The target is the zinc transport system ATP-binding protein from the Bacteroidota/Chlorobiota group, and the binder is a minibinder of 71 residues.

Target sequence: MNAVEVKNLSLSYGDIKVLENLNFNIPENSFVSIVGPNGAGKTTLMKILLGLIKDYSGEIKIFDKHPDEIDPHLIGYVPQIKTMDRNFPALSIELVASGLLRKWPWSVKGYDKENSIKALEMVKAEHLAYRPITELSGGELQRVCLARSIVRNPKLVVLDEPATGIDAIGEADLYNLLEAYQNKSNATVLMITHDWHVAHHHSDYVLLLNRKQVSFGHPEEALSEQNLRTAFGHIGHEHKVRMN

Starting binder: MSKRKYDKKALKKKFKKALKKAKELKKEGKNLVLPVIEELGGNPIAVSLTLLDFKDQDQSIDFLEDIIKKL

The predicted pose of the binder on its target:
């Protein structure tokens, strides 16, 4: 069945059209990427799906419910780490536990501690539990943020440009951890990226977006040369050769 | 908290500015979550605030007040 259903989704601010008539479905237990150039409306679409932007037209269902009505425990969110201000006296375990609670966990004990450590173990970061987030590398912080997003065993994990601000080794580890979680939990993964090479490699389906829906489907069809030219305005000849 | 290195004055100032923004937006009947997150620069606490929008905006304000009090 579908984790996300989108019908006739549009959003404008005055004369500026941000999203125009999107129509797509995301199957449960799939890895789906939203791909497009900067300014394509990718992050706006994510914010709409998370219930943060409400003045759109059209219909959205997430696990058959409106975004405003869905149990927030069903959704894990991984923000861009580069947008995070690390100047806060938080331990990794406190950040993870904040995914369990609707308050900052000034003391992490008992059940909350046990569950937070388990989430850190799932991302191979339990050794970071009592480390201040200011001391973490970009890749280490990303693992802790992933642990936070999965601590309540969500059925949908949404990631916003998750590789930005980490190195290639940390990026490869991120995708391996996401795949491991998805296989264990039968979760749906929704990743926002401008990197269509990564999307092609990891996704079951791709939404190619530039304000309008350029394509939706399996990566080979959705990221065709014609569709990429429509969305990005060109095709990199070197990349085409390497893919073939 | 008292044993951890951080700029207490700068951080309190940042959260107080975010709290002021949130109260202004509430008075105007506007969604406060995204502007507050932007004011905080994507702080880990601001990520937690994204989820509070599924409930009463007063909970978001109480959350900020609790943080400011305990810093």
């Amino acid at each position: 069945m579908n984790a996300v259903e989108v019908k006739n989704l549009s959003l404008s601010y005055g004369d500026i059209k941000v999203l125009e008539n999107l129509n797509f479905n995301i199957p449960e237990n799939s890895f789906v990427s939203i791909v497009g150039p900067n300014g394509a409306g990718k992050t706006t679409l994510m914010k709409i799906l998370l219930g943060l932007i409400k003045d759109y037209s059209g219909e959205i269902k997430i696990f058959d419910k409106h975004p405003d009505e869905i149990d927030p425990h069903l959704i894990g969110y991984v923000p861009q780490i580069k947008t995070m201000d690390r100047n806060f006296p938080a331990l990794s375990i406190e950040l993870v536990a904040s995914g369990l609670l609707r308050k900052w966990p000034w003391s992490v004990k008992g059940y909350d501690k046990e569950n937070s450590i388990k989430a850190l173990e799932m991302v191979k970061a339990e050794h970071l539990a009592y480390r201040p987030i200011t001391e973490l590398s970009g890749g280490e912080l990303q693992r802790v943020c992933l642990a936070r997003s999965i601590v309540r065993n969500p059925k949908l994990v949404v990631l916003d440009e998750p590789a930005t601000g980490i190195d290639a080794i940390g990026e490869a580890d991120l995708y391996n951890l996401l795949e491991a979680y998805q296989n264990k939990s039968n979760a749906t993964v929704l990743m926002i990226t401008h990197d269509w090479h990564v999307a092609h490699h990891h996704s079951d389906y791709v939404l190619l977006l530039n304000r309008k829906q350029v394509s939706f489907g399996h990566p080979e069809e959705a990221l065709s040369e014609q569709n990429l030219r429509t969305a990005f305005g060109h095709i990199g000849h070197e990349h085409k050769v390497r893919m073939n | 908290m008292s044993k951890r290195k951080y700029d207490k004055k700068a951080l309190k100032k940042k959260f107080k500015k975010a709290l002021k923004k949130a109260k202004e937006l509430k008075k105007e009947g506007k969604n406060l979550v995204l502007p507050v997150i932007e004011e905080l620069g994507g702080n880990p606490i601001a990520v937690s605030l994204t989820l509070l929008d599924f409930k009463d905006q007063d909970q978001s304000i109480d959350f900020l007040e609790d943080i400011i009090k305990k810093l």

Nothing here was measured in a laboratory: the structures are computed models, and each effect was called from a structure prediction model's own score for the interface.

The first mutant carried two edits, tyrosine 6 to leucine and leucine 11 to tyrosine. In the starting design, the parent here, Tyr6 lay in the N-terminal loop against the target's Pro89, while Leu11, on the first helix, packed against the target's Asn87 and Phe88. The pair was predicted to leave the stability of the complex about the same, so the parent stayed. Leu6 still rested on Pro89, and Tyr11 added hydrogen bonds to Asp85 and to the backbone of Phe88. Elsewhere, the binder's Arg4 lost its hydrogen bond to the backbone of Pro89 and its packing on Leu91, so gains and losses may have roughly cancelled.

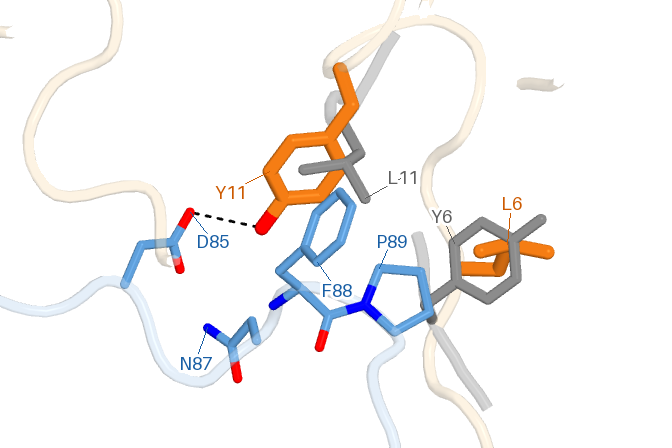
Tyrosine 6 to leucine and leucine 11 to tyrosine, with the old side chains in gray, the new ones in orange and the target's Asp85, Asn87, Phe88 and Pro89 in blue. Each close-up shows one of several predicted models, with close polar atoms joined by dashes; the text counts only contacts that most of the models share.

The next mutant combined arginine 4 to tyrosine, serine 48 to histidine and leucine 52 to asparagine. In the parent, Arg4 packed on the target's Pro89 and Leu91, bonded to the backbone of Pro89 and formed a salt bridge with Glu94. Ser48, on the third helix, hydrogen-bonded to Ser98 and Arg148, and Leu52, in the loop after it, packed on Arg102. Together the edits were predicted to stabilize the complex, and this mutant became the parent. Tyr4 packed on Pro89, Ala90 and Leu91 and kept a hydrogen bond to Glu94. His48 bonded to the backbone of Ser98 and Arg102 and packed against Trp104, while Asn52 had no steady contact. An aromatic ring probably suits the largely nonpolar patch beneath residue 4, though the three edits were not separated.

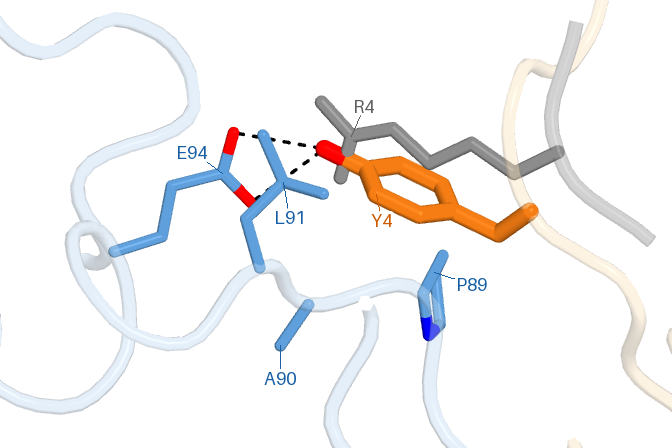
Arginine 4 to tyrosine, shown with the target's Pro89, Ala90, Leu91 and Glu94.

Three helix positions changed in the following mutant: lysine 14 to proline, valine 33 to isoleucine and glutamate 38 to leucine. Lys14 had formed a salt bridge with the target's Asp85. Val33 and Glu38, both on the second helix, had only slight contact with Leu52 and Lys47 of the target. The mutant was predicted to destabilize the complex strongly, and the parent was kept. The model did not settle on a reliable placement, so no new contacts can be read. Proline within a helix is a likely culprit, since it fits poorly into helical backbone and here also removed a positive charge facing Asp85.

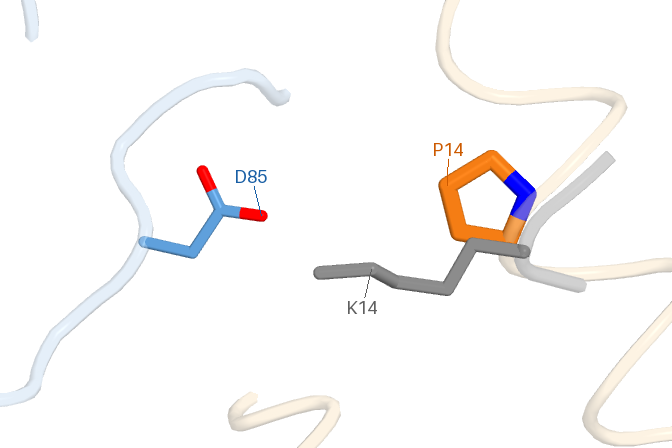
Lysine 14 to proline, with the variant laid onto the earlier design's pose beside the target's Asp85.

Next came valine 47 to isoleucine, leucine 51 to serine and aspartate 53 to glycine. Val47 packed on the target's Tyr77, Pro79 and Arg148, Leu51 packed on Tyr77, and Asp53, in the loop, only grazed Pro72 and Arg102. This mutant was predicted to stabilize the complex strongly, and it became the parent. Ile47 kept Tyr77 and Pro79 and reached Met84. Ser51 still touched Tyr77, bonded to Arg148, and used its backbone to bond to Arg152. The backbone of Gly53 bonded to Arg102, and neighboring Asn52 now reached the backbone of Ser98. A small polar residue at 51 plausibly suits a site beside two arginines better than leucine did, but the credit is shared among three edits.

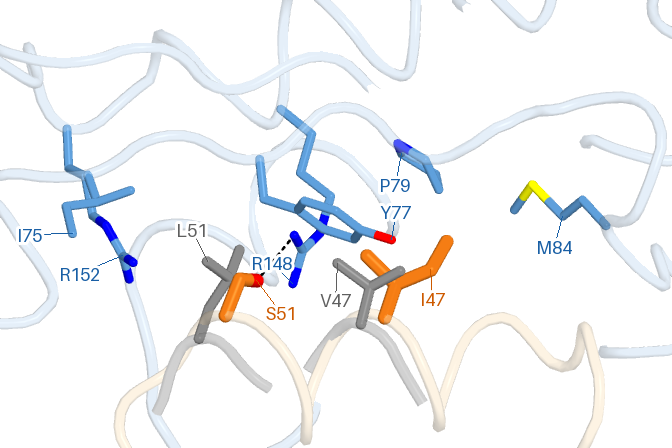
Valine 47 to isoleucine and leucine 51 to serine, near the target's Ile75, Tyr77, Pro79, Met84, Arg148 and Arg152.

Four edits followed: lysine 5 to asparagine, lysine 12 to leucine, glutamine 59 to glutamate and serine 60 to valine. Only Gln59, on the fourth helix, had been near the target, lightly touching Arg102. The mutant was predicted to stabilize the complex, and it became the parent. Glu59 formed a salt bridge with Arg102, Asn5 came only slightly near Thr134, and Leu12 and Val60 stayed clear of the target. The new pairing of opposite charges is the likeliest contributor visible at the interface, although the other three edits may have helped the binder in ways the contacts do not show.

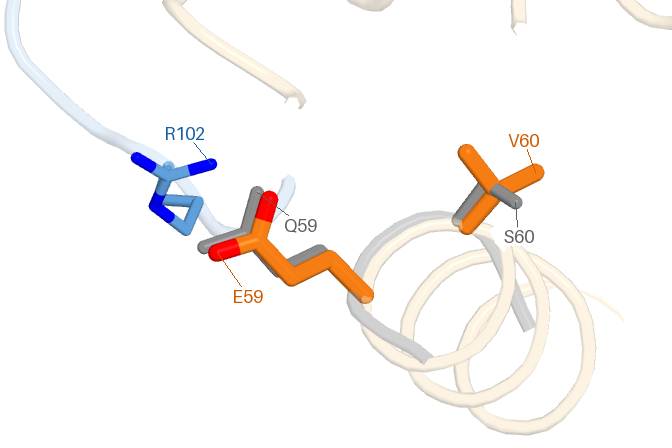
Glutamine 59 to glutamate and serine 60 to valine, with the target's Arg102.

In the next mutant, isoleucine 37 became methionine and serine 51 became phenylalanine. Ile37, on the second helix, packed on the target's Leu52; Ser51 had the contacts with Tyr77, Arg148 and Arg152 described above. The change was predicted to destabilize the complex strongly, and the parent remained. Met37 still packed on Leu52. Phe51 packed on Leu50, Ile75 and Tyr77 and kept its backbone bond to Arg152, but the bond to Arg148 was gone, and Ile47 lost its packing on Tyr77 and Met84. The bulky ring may have bought its own contacts at its neighbors' expense.

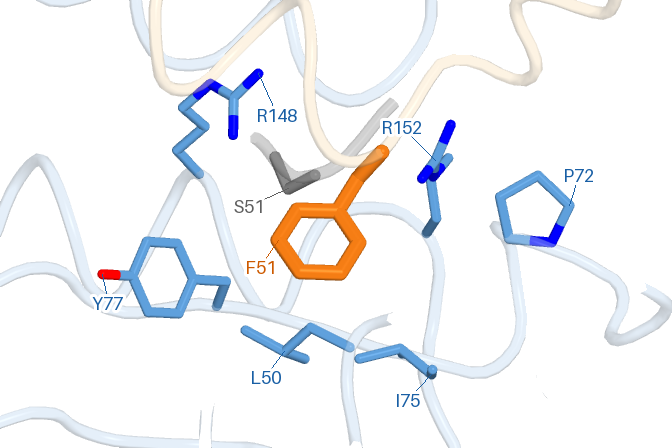
Serine 51 to phenylalanine, with the target's Leu50, Pro72, Ile75, Tyr77, Arg148 and Arg152.

Another mutant joined methionine 1 to glutamate, isoleucine 45 to leucine, serine 51 to asparagine and asparagine 52 to aspartate. Met1 had no steady contact, and Ile45 packed on the target's Phe88 and Trp104. Ser51 was as before, and the side chain of Asn52 bonded to Arg148 and to the backbone of Ser98 and Leu101. The set was predicted to destabilize the complex strongly, so the parent stayed. Leu45 kept both packing partners, and Asn51 kept the old contacts while adding a bond to the backbone of Ile75. Asp52 gained a salt bridge with Arg152 but lost its bonds to Ser98, Leu101 and Arg148. That loss may have mattered, but the contacts cannot apportion the blame.

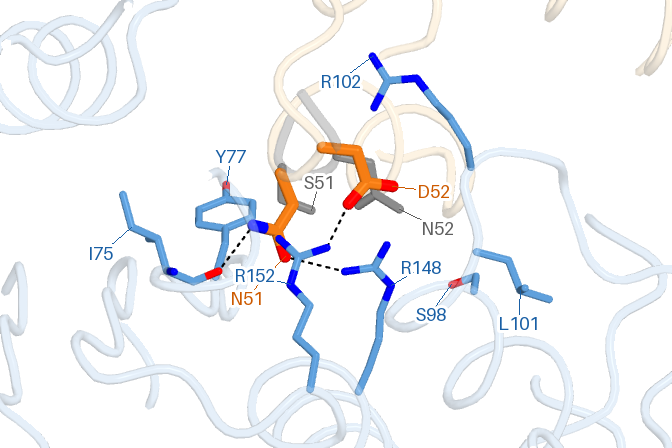
Serine 51 to asparagine and asparagine 52 to aspartate, among the target's Ile75, Tyr77, Ser98, Leu101, Arg102, Arg148 and Arg152.

The following mutant held methionine 1 to leucine, lysine 3 to methionine, asparagine 43 to histidine and phenylalanine 63 to tyrosine. Met1 touched nothing steadily. Lys3 packed on the target's Leu91 and formed a salt bridge with Glu94, Asn43 lay lightly near Asp85, Asn87 and Phe88, and Phe63 packed on Lys103 and Trp104. The mutant was predicted to destabilize the complex, and the parent was retained. Leu1 found Pro89 and Trp106, His43 packed on Asp85 and Phe88 and bonded to the backbone of Asn87, and Tyr63 kept its partners. Met3, however, made no steady contact; losing a positive charge opposite Glu94 is one plausible cost.

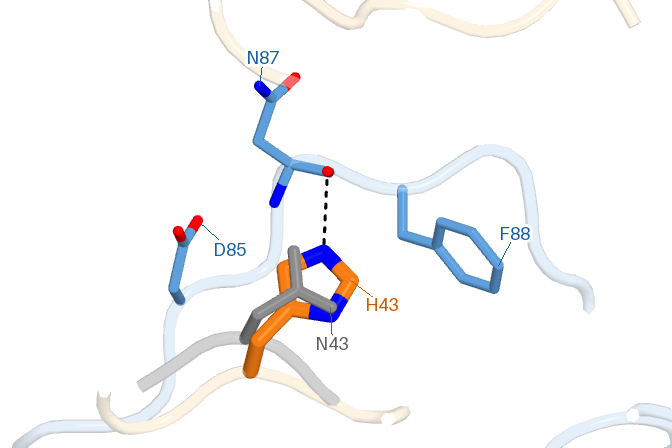
Asparagine 43 to histidine, beside the target's Asp85, Asn87 and Phe88.

Leucine 11 to histidine, glycine 53 to lysine and lysine 55 to methionine came next. Leu11 packed on the target's Asn87 and Phe88, the backbone of Gly53 bonded to Arg102, and Lys55 was only near Lys54 and Asp68. This combination was predicted to destabilize the complex strongly, and the parent stayed. The binder's pose shifted. His11 bonded to the backbone of Asn87 and still packed on Phe88, but Lys53 lost the bond to Arg102 and made only glancing contacts, as did Met55. A long side chain may not fit where glycine had sat, though three edits moved together.

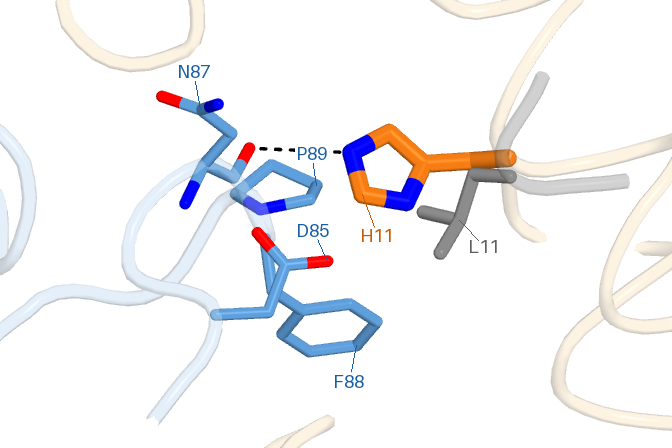
Leucine 11 to histidine, with the target's Asp85, Asn87, Phe88 and Pro89.

The next mutant brought tyrosine 6 to threonine, glutamate 38 to aspartate and serine 51 to lysine. Tyr6 packed on the target's Asn87 and Pro89, Glu38 lay loosely near Lys47, and Ser51 still bonded to Arg148 and Arg152. The prediction was of a strongly destabilized complex, and the parent was kept. Thr6 stayed in contact with Asn87, Phe88 and Pro89, while Asp38 had no steady partner. Lys51 bonded to the backbone of Pro72 and Ile75 but lost both arginine contacts. A positive charge placed near two arginines is probably unfavorable.

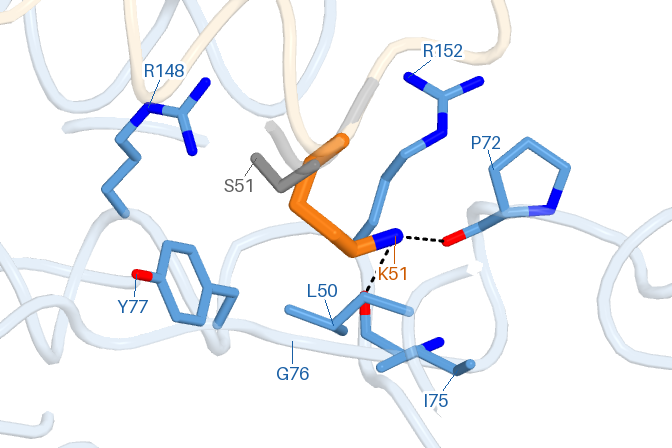
Serine 51 to lysine, around the target's Leu50, Pro72, Ile75, Gly76, Tyr77, Arg148 and Arg152.

Then glutamate 38 to alanine, glycine 53 to phenylalanine and phenylalanine 63 to tyrosine were combined. Glu38 was near Lys47 of the target, Gly53 held Arg102 through its backbone, and Phe63 packed on Lys103 and Trp104. The mutant was predicted to destabilize the complex strongly, leaving the parent in place. Phe53 kept the backbone bond and packed on Pro72, Arg102 and Arg152; Tyr63 kept its contacts, and Ala38 had none that were steady. Yet the pose shifted, and Ser51 lost Tyr77 and Arg148. Accommodating the large ring at 53 may have disturbed this neighboring polar site.

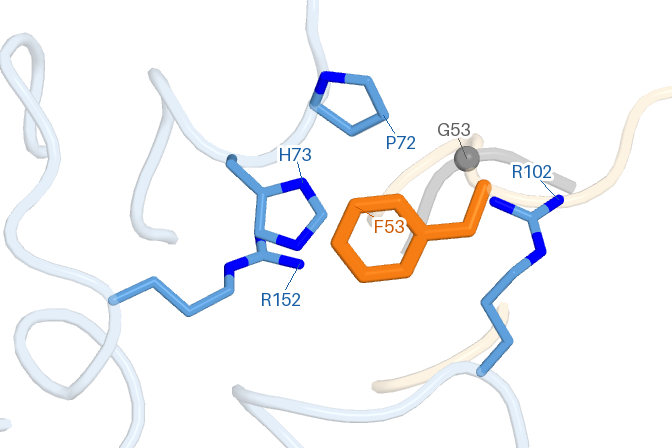
Glycine 53 to phenylalanine, with the target's Pro72, His73, Arg102 and Arg152.

Aspartate 56 to threonine and glutamine 57 to isoleucine formed the next mutant. Asp56 sat in the loop before the fourth helix and Gln57 at that helix's start, neither in steady contact with the target. The pair was predicted to stabilize the complex, and the mutant became the parent. Thr56 and Ile57 still touched nothing on the target. Elsewhere, Glu38 formed a salt bridge with Lys47, and Asn52 bonded to Arg152. How edits away from the interface would lead to these changes is not explained by the contacts.

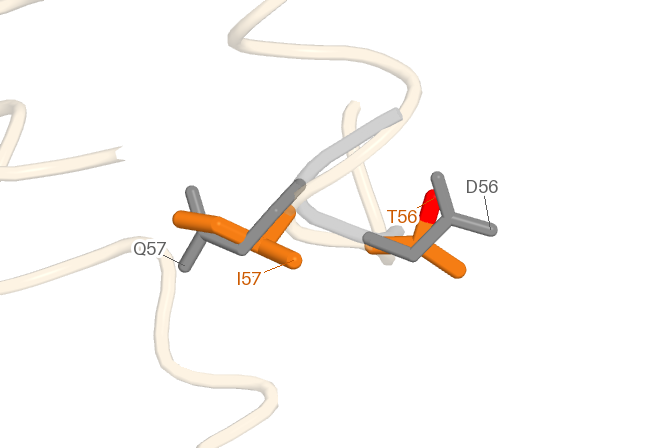
Aspartate 56 to threonine and glutamine 57 to isoleucine, with no target residue close enough to be drawn.

Next, asparagine 43 became lysine and threonine 50 became phenylalanine. Asn43 was lightly placed near the target's Asp85, Asn87 and Phe88, and Thr50, on the third helix, packed on Leu52 and Tyr77. This mutant was predicted to destabilize the complex, and the parent stayed. Phe50 packed more widely, on Met46, Lys47, Leu50, Leu52 and Tyr77, and Lys43 formed a salt bridge with Asp85. But Lys14 lost its own salt bridge with Asp85, and Ile37 lost Leu52. The new lysine thus seems to have replaced an existing charge pair rather than added one.

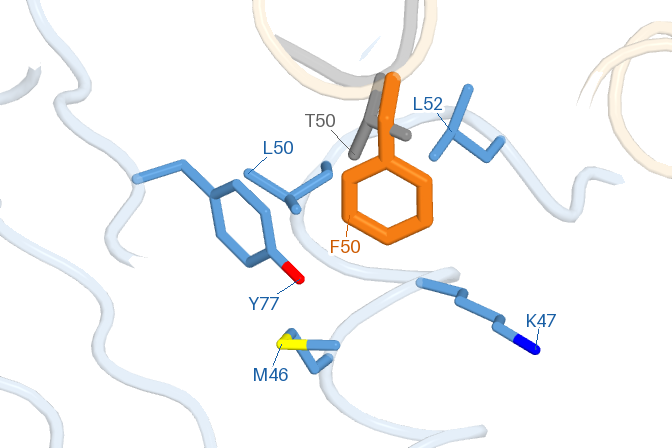
Threonine 50 to phenylalanine, with the target's Met46, Lys47, Leu50, Leu52 and Tyr77.

The mutant after that changed glycine 53 to tyrosine, phenylalanine 54 to tyrosine and glutamate 59 to glutamine. All three parent residues met the target's Arg102: Gly53 through a backbone bond, Phe54 by packing and Glu59 through a salt bridge. The edits were predicted to destabilize the complex strongly, and the parent was kept. Tyr53 packed on Pro72 but lost its bond to Arg102. Tyr54 still packed there and bonded to that arginine's backbone, whereas Gln59 only brushed it. Neutral glutamine cannot form the salt bridge, which probably contributed to the loss.

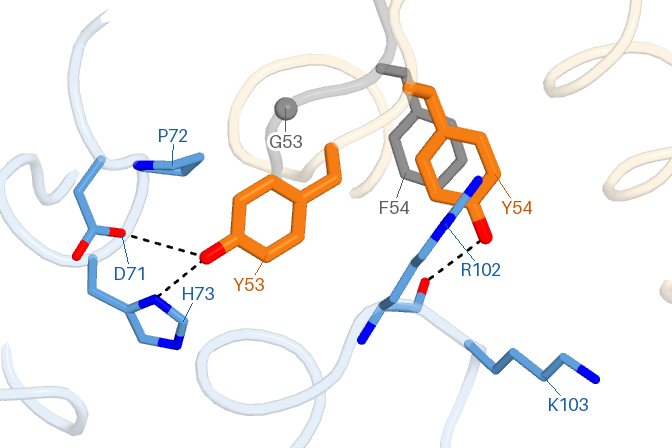
Glycine 53 to tyrosine and phenylalanine 54 to tyrosine, near the target's Asp71, Pro72, His73, Arg102 and Lys103.

Leucine 34 to serine, isoleucine 45 to glutamine and glycine 53 to asparagine were tried together. Leu34, on the second helix, packed on the target's Lys47, Leu52 and Ile53; Ile45 packed on Phe88 and Trp104; Gly53 had its backbone bond to Arg102. The result was predicted to destabilize the complex strongly, so the parent stood. Ser34 had only faint contact with Lys47 and Leu52. Gln45 kept its partners, and Asn53 kept the backbone bond while packing on Pro72. A short polar side chain at 34 probably gave up useful nonpolar packing.

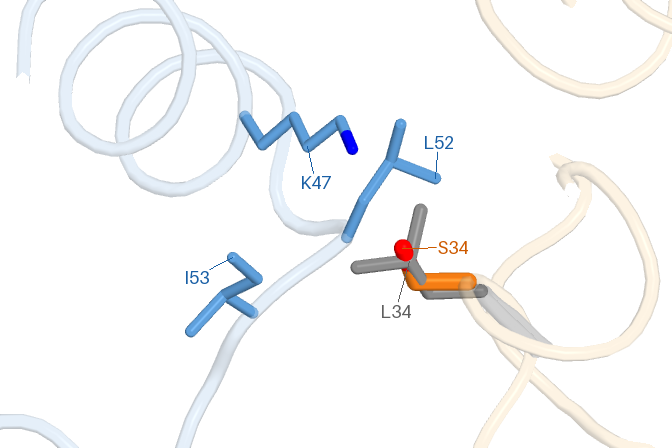
Leucine 34 to serine, beside the target's Lys47, Leu52 and Ile53.

Another mutant carried alanine 10 to leucine, leucine 11 to phenylalanine, leucine 34 to phenylalanine and isoleucine 67 to serine. Ala10 was just within reach of the target's Asn87, Leu11 packed on Phe88, Leu34 packed on Lys47, Leu52 and Ile53, and Ile67, on the fourth helix, packed on Trp104 and Trp106. The mutant was predicted to destabilize the complex strongly, and the parent was retained. Leu10 packed on Pro89, and Phe11 on Phe88, Pro89 and Trp106. Phe34, though, kept only Lys47, and Ser67 made just light contact with the two tryptophans. Serine is probably too small and polar to replace isoleucine's packing there.

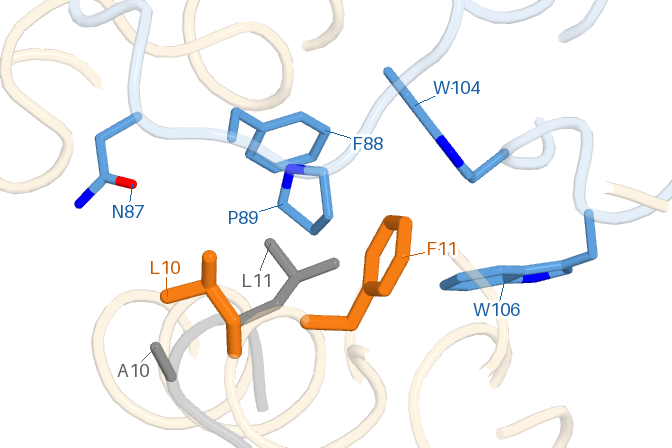
Alanine 10 to leucine and leucine 11 to phenylalanine, with the old binder laid onto the new pose near the target's Asn87, Phe88, Pro89, Trp104 and Trp106.

The best design overall was therefore the mutant that introduced Thr56 and Ile57, with all the edits carried forward before it. It was predicted to be strongly stabilized relative to the starting design.

Final binder: MSKYNYDKKALLKKFKKALKKAKELKKEGKNLVLPVIEELGGNPIAIHLTSNGFKTIDEVIDFLEDIIKKL

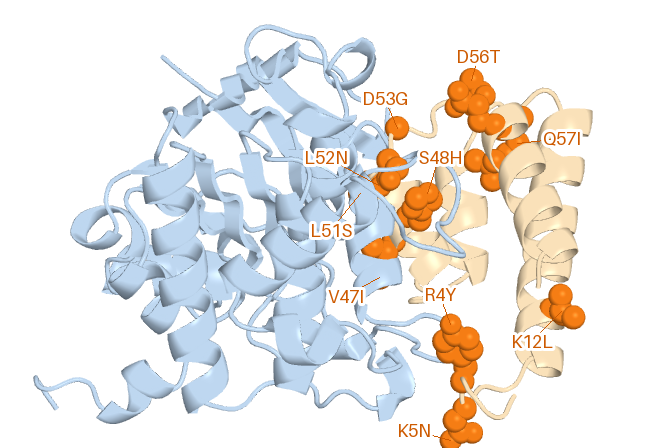
The whole final complex, with the target in pale blue, the binder in pale orange and the side chains that differ from the start as orange spheres.

Taken together, the predictions favor a binder that matches this target's mixture of nonpolar patches and charged residues. At position 4, tyrosine suits Pro89, Ala90 and Leu91. Leucine at 34 serves Lys47, Leu52 and Ile53; both serine and phenylalanine there appeared in losing combinations. Isoleucines at 45 and 67 pack near the target's tryptophans, and isoleucine at 47 meets Tyr77, Pro79 and Met84. Charges should face their opposites: Lys3 with Glu94 in the earlier models, Lys14 with Asp85, Glu38 with Lys47 and Glu59 with Arg102.

The stretch from 48 to 53 deserves the most care. His48 and Asn52 supply side-chain hydrogen bonds, many to the target's backbone. Serine at 51 was favored over phenylalanine, asparagine and lysine, and glycine at 53 over lysine, phenylalanine, tyrosine and asparagine, although every one of those comparisons included other edits. The safest reading is to keep 51 small and polar and 53 free of a side chain, and to avoid proline within the first helix. Extra contacts alone are a poor guide: larger residues at 50, 51 and 53 often gained packing in mutants that were still predicted to be worse. Finally, Thr56 and Ile57 show that positions away from the target can matter too, even when the contacts do not reveal why.